Nanobody swaps against UPF0102 protein GCM10011594_07620

The target is UPF0102 protein GCM10011594_07620, from Actinomycetota.

Target sequence: MTATTDELGRRGEDLAVGFLERQGLVVISRNWRCREGEIDVVATDGIDQVVFCEVKTRSGTGFGTPAESVTPDKRRRLRRLAQLYLSQHVDRWVRVRFDVVAVLCRPGVPPTVEHVRAAF

Starting nanobody, numbered sequentially: QVQLQESGGGLVQAGGSLRLSCAASGNISSLDQMGWYRQAPGKEREFVAGINGLGAKYYADSVKGRFTISRDNAKNTVYLQMNSLKPEDTAVYYCAVFLFTGGYGGGTDDYWGQGTQVTVSS

Predicted complex (target, then binder):
Amino acid sequence: MTATTDELGRRGEDLAVGFLERQGLVVISRNWRCREGEIDVVATDGIDQVVFCEVKTRSGTGFGTPAESVTPDKRRRLRRLAQLYLSQHVDRWVRVRFDVVAVLCRPGVPPTVEHVRAAF
Amino acid sequence: QVQLQESGGGLVQAGGSLRLSCAASGNISSLDQMGWYRQAPGKEREFVAGINGLGAKYYADSVKGRFTISRDNAKNTVYLQMNSLKPEDTAVYYCAVFLFTGGYGGGTDDYWGQGTQVTVSS
């Protein structure tokens, strides 16, 4: 069901943002888009680090780790998108990190969140 | 893995110039961030200049207009041109590389050079 997939993705992203904020990060952008693609979440520690986060939402058990679900091609694209974001929105020296947040959302079960810091 | 070697330090009179080089051995991507830090005796290491993967350059306020960072990706080398040097620029200068590559399971790799002494006499 296509509506269920869209709803699952939106719920997963909301849960991921909430989780990241509870870890002490400040979310500064969601679904940032340019011609070359989209970054799911951009966050900062408020000091000197910007975190680019890919959110993976699923409703069943999958194979492999969250980091493995981001292909080498996607990693290259995300790295390029991050540099574009920085050139447009950040005017000071910052460290950069790429994270993956995997959210498992199943009906009737509390969702689970797995956070892989510096995944790629 | 990455090893960094600084060179180009030395003794110079105030108002003079030096060019520092930092050669990296190992795999360095054009997306990796490279920078220069310095540490004077009894003080904490402080940021001097940085260059990101798109070539954007960043400077500490104390060196703006006097120092220029650049990089040569073909040679895996970052440079710091230091003009109009002042005695307060005296420090050990360290090159740093911050890799975008993370290990499976997380982590960011930071690499630092051994440092090169810059001494600016009055």

All structures here are computed, so every effect on binding is a prediction, not a measurement.

Should I expect S30D and N52L to boost binding? Binder S30 in CDR1 has no steady contact, and N52 in CDR2 only grazes target Q83 and W93.

Result: Yes, a large boost is predicted, and this mutant becomes the reference. D30 forms a salt bridge with target R79, L52 packs against target L86, and binder residues 32, 53 and 54 gain hydrogen bonds to target Q83. Charge pairing and hydrophobic burial could both contribute.

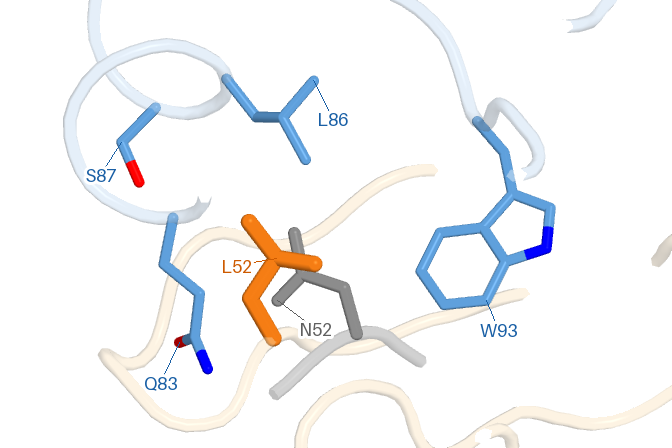
N52L near target Q83, L86, S87 and W93, with the old side chain gray, the new one orange and target residues blue. Here and below, any dashes link polar atoms that lie close in one sampled model; the text counts only contacts that most of the models share.

Does binding rise after D30E and G106Y? Binder D30 pairs with target R79, while G106 in CDR3 has no lasting contact.

Result: No, predicted binding stays flat, and the reference stands. E30 rests against target R79 without the salt bridge, and Y106 finds no partner. That bridge seems dispensable here.

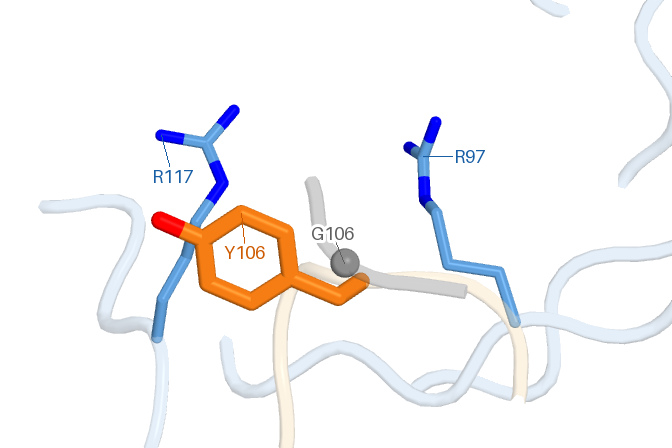
G106Y near target R97 and R117.

Are G107V and D110T, both in CDR3, favourable for binding? Binder G107 brushes target V96, and D110 forms a salt bridge with target R95.

Result: They are predicted to be neutral, and neither is kept. V107 skims target A118, while T110 hydrogen-bonds to target R95, which may not need an acidic partner.

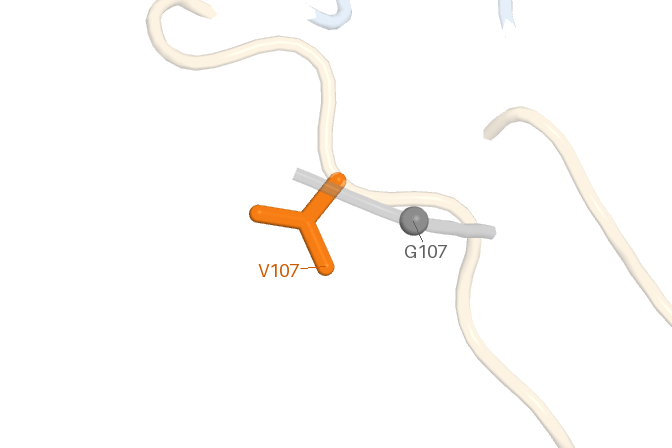
G107V, with the old binder laid onto the new pose and no target residue close enough to draw.

Do Q33R, L52Q and G106S make a better binder? Binder Q33 lies against target W93 and hydrogen-bonds to the target's V94 backbone. L52 touches target L86, and G106 is free.

Result: No, a far worse one is predicted. R33 preserves both contacts and S106 makes none, but Q52 trades target L86 for Q83. Losing that hydrophobic pairing is a plausible cause.

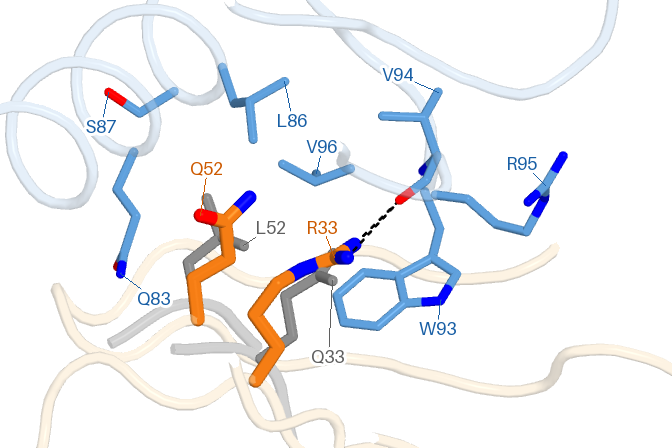
Q33R and L52Q near target Q83, L86, W93 and V94.

Good or bad for binding: L52Y, L54S, Y58M and Y104W? Binder L52 meets target L86, and L54 covers target R80, Q83 and L84. Y58 lies along target D91 to W93 and bonds to the L86 backbone, while Y104 has no steady partner.

Result: Very bad, by prediction. No reliable pose emerges, so new contacts cannot be read. Changing three CDR2 contact residues together may remove too much support.

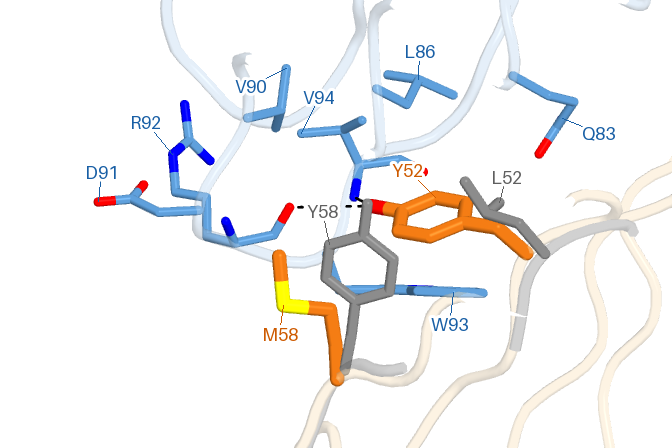
Y58M and L52Y near target Q83, L86, R92 and W93.

With L52T and F98Q, would the binder hold on more firmly? Binder L52 sits against target L86, and F98 in CDR3 against target W93 and R95.

Result: No, less firmly in the model. The pose shifts, and T52 loses target L86. Q98 touches target R95 and bonds to the V96 backbone, apparently too little to offset weakened CDR2 contacts.

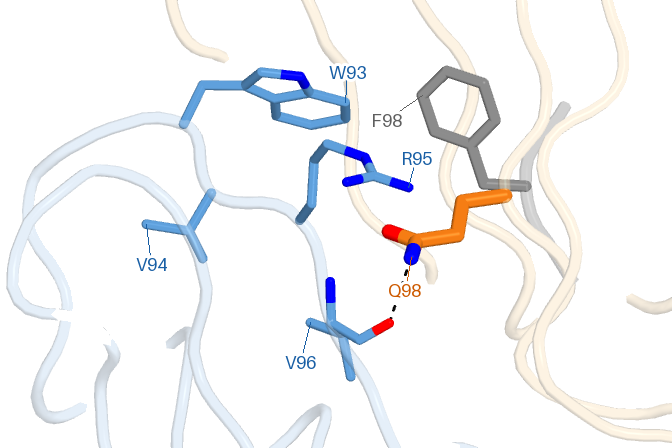
F98Q near target W93, V94, R95 and V96.

Should I expect G53Q, K57T and T108R to boost binding? The backbone of binder G53 hydrogen-bonds to target Q83, K57 has no stable contact, and T108 hydrogen-bonds to target R95.

Result: Yes, a boost is predicted, giving a new reference. Q53 retains the backbone bond, T57 stays free, and R108 brings positive charge near target R95, which would normally repel it. These contacts do not explain the gain.

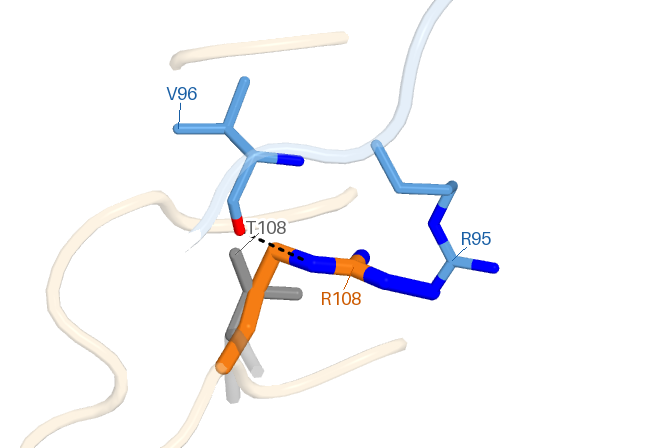
T108R near target R95 and V96.

Does binding rise after D30S, Q53G and F100L? Binder D30 pairs with target R79, and Q53 bonds to target Q83. F100 spans target R79, A82, Q83, L86, V96 and F98.

Result: No, computed binding stays level, and the reference is unchanged. S30 lets go, G53 only grazes target Q83, and L100 keeps just target V96. New contacts from binder L31 and L52 to the target's helix may compensate.

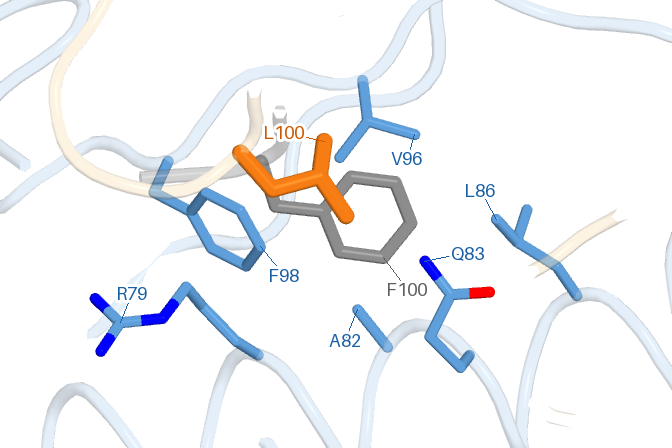
F100L near target R79, Q83, L86, V96 and F98.

Could you say whether D30N, G50M and A56N are favourable? Binder D30 pairs with target R79, G50 just reaches target W93, and A56 rests on target S87.

Result: No, they are predicted to be strongly unfavourable, with no dependable pose. Position 30 has already tolerated losing its charge, so crowding at 50 or 56 seems likelier.

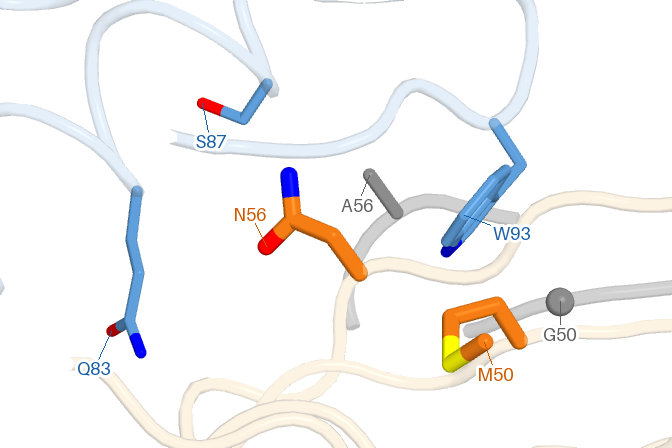
A56N and G50M near target Q83, S87 and W93.

Do L31R, Q33I and F98M make a better binder? Binder L31 has no steady partner. Q33 and F98 both touch target W93, with Q33 also bonding to the target's V94 backbone and F98 reaching target R95.

Result: No, a much worse one is expected, in a shifted pose. R31 stays free, while I33 and M98 keep only target W93. Isoleucine's side chain cannot hydrogen-bond, which may cost an anchor.

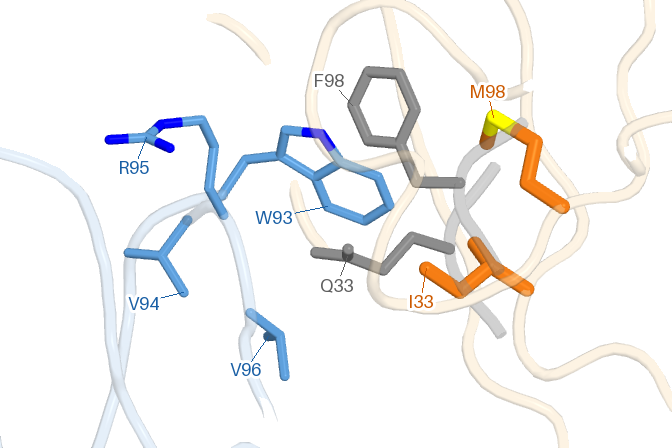
Q33I and F98M near target W93, V94, R95 and V96.

Good or bad for binding: F98Y and F100L? Binder F98 touches target W93 and R95, and F100 bridges the target's helix and strand.

Result: Bad, as modelled. Y98 loses target R95, and L100 holds only target V96. Since F100L appeared earlier in a neutral mutant, the tyrosine's added hydroxyl or the combination may be responsible.

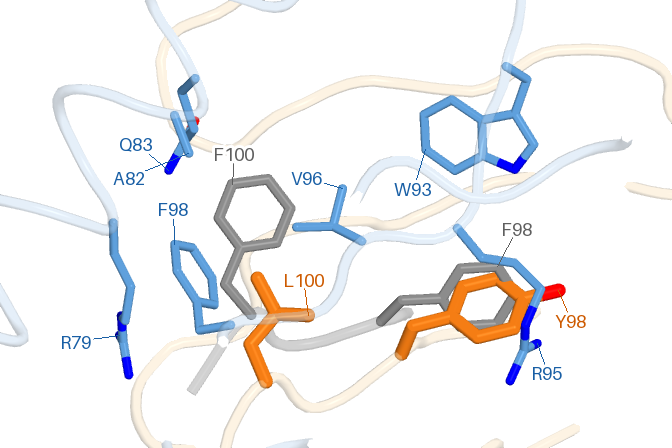
F100L and F98Y near target R79, Q83, W93, R95 and V96.

With D32S, L54T, A56T and R108Y, would the binder grip more firmly? Binder D32 forms a salt bridge with target R79 and hydrogen-bonds to target Q83. L54 covers target R80, Q83 and L84, A56 meets target S87, and R108 is near target R95.

Result: No, a looser grip is predicted. T56 keeps its contact, and Y108 bonds to target R95 and V96. However, T54 retains only target Q83, and both salt bridges to target R79 vanish. The losses along the helix probably outweigh the gains.

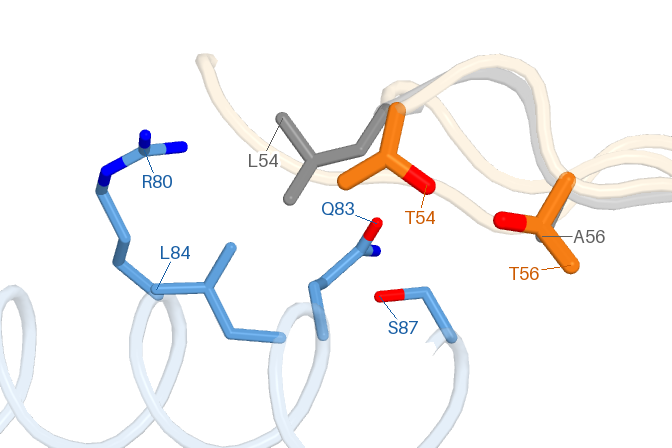
L54T and A56T near target R80, Q83, L84 and S87.

Should I expect L52F and G107V to boost binding? Binder L52 contacts target L86, and G107 skims target A118.

Result: No, expect a steep decline. V107 has no steady contact. F52 reaches target Q83, L86, W93 and V96, but the pose shifts and binder D30, D32 and Q53 lose polar contacts. G107V appeared in a neutral mutant, so the bulky ring is the likelier cause.

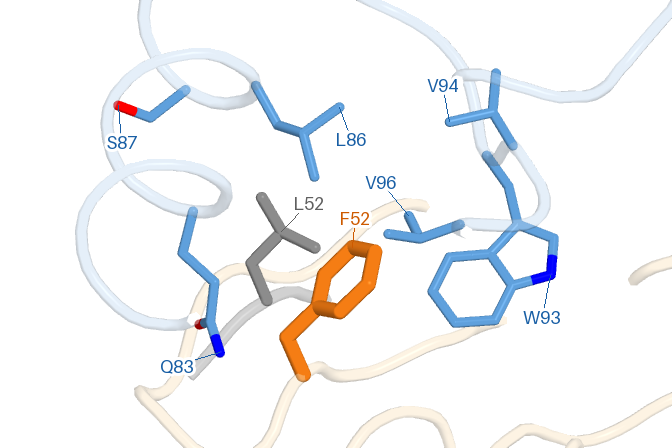
L52F near target Q83, L86, W93 and V96.

Does binding rise after I28T, G35S, L54I and F98P? Binder I28 and G35 in CDR1 lack steady contacts. L54 covers target R80, Q83 and L84, and F98 touches target W93 and R95.

Result: Yes, predicted binding rises, and this becomes the reference. S35 meets target W93, I54 holds target Q83 and L84, and T28 and P98 have no steady partners. Binder F100 now lies on target A119 and F120. Proline may reshape CDR3, though no swap is isolated.

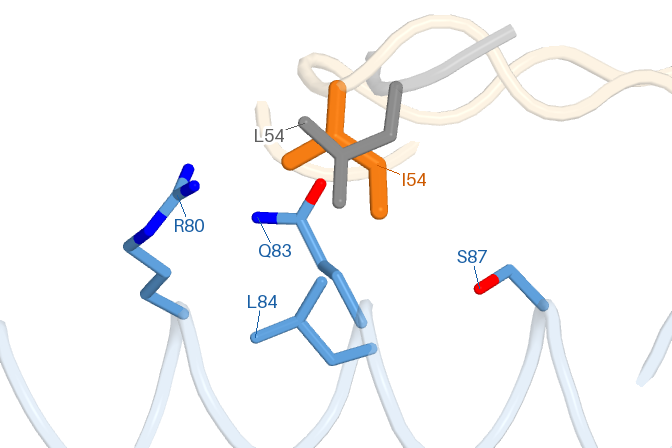
L54I near target R80, Q83, L84 and S87.

Are S35D, G50A, F100L and G102A favourable? Binder S35 touches target W93, and G50 grazes it. F100 rests on target A119 and F120, and G102 brushes target A118.

Result: No, the prediction is highly unfavourable, without a trustworthy pose. Added charge or bulk beside target W93 could be responsible, as could the CDR3 swaps.

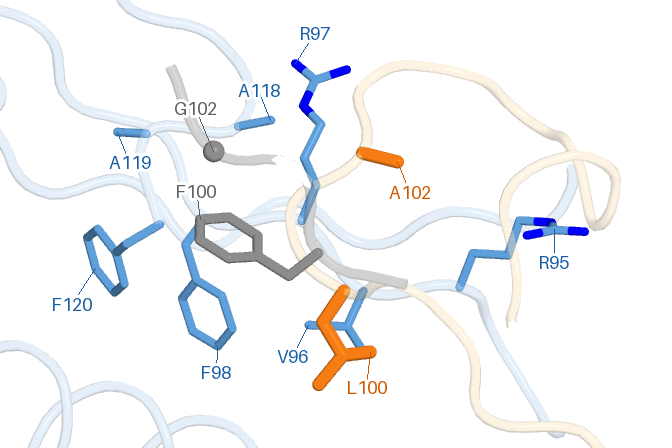
F100L and G102A near target A118, A119 and F120, with the mutant laid onto the earlier pose.

Do M34I, G50R, F100L and G102P make a better binder? Binder M34 and G50 lightly touch target W93, F100 meets target A119 and F120, and G102 skims target A118.

Result: No, a far worse one is predicted, again without a convincing pose. Every mutant replacing G50 ends this way, suggesting little room there, although other swaps always came with it.

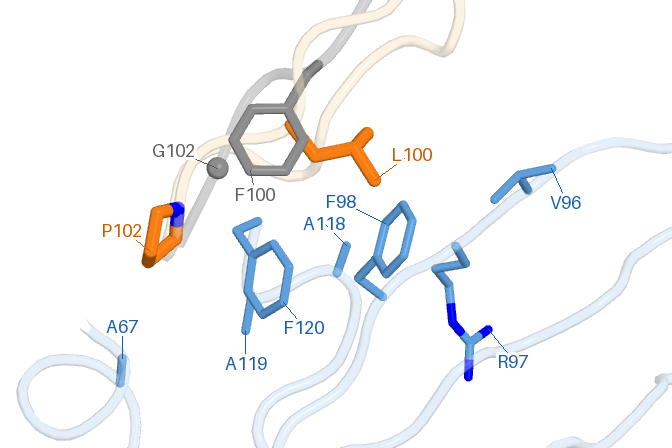
F100L and G102P near target V96, A118, A119 and F120.

The best design carries I28T, S30D, G35S, N52L, G53Q, L54I, K57T, F98P and T108R. It is predicted to bind far better than the start, with a confidently modelled interface.

Final sequence: QVQLQESGGGLVQAGGSLRLSCAASGNTSDLDQMSWYRQAPGKEREFVAGILQIGATYYADSVKGRFTISRDNAKNTVYLQMNSLKPEDTAVYYCAVPLFTGGYGGGRDDYWGQGTQVTVSS

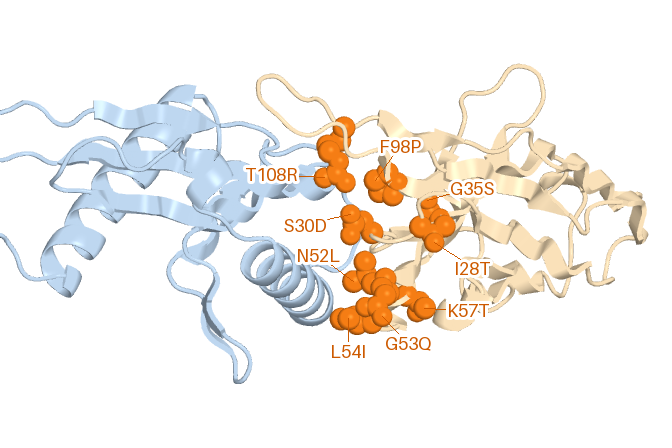
The final complex, with the target pale blue, the binder pale orange and side chains differing from the start as orange spheres.

What does this target want? Along its helix, the predictions favour leucine at binder 52 against target L86, and leucine or isoleucine at 54 against target Q83 and L84. They also favour acidic side chains facing target R79, although the one at binder 30 is replaceable.

Around target W93, the favoured arrangement has binder F47 and Y58 as aromatic partners, small residues at 35 and 50, and Q33 hydrogen-bonding to the target's V94 backbone. CDR3 appears more adaptable, finishing with F100 on target A119 and F120, Y104 on target V116, and R108 bonded to the target's V96 backbone.

The predictions argue against polar or aromatic residues at binder 52, small polar ones at 54, and anything larger than glycine at 50, though each warning comes from combined swaps.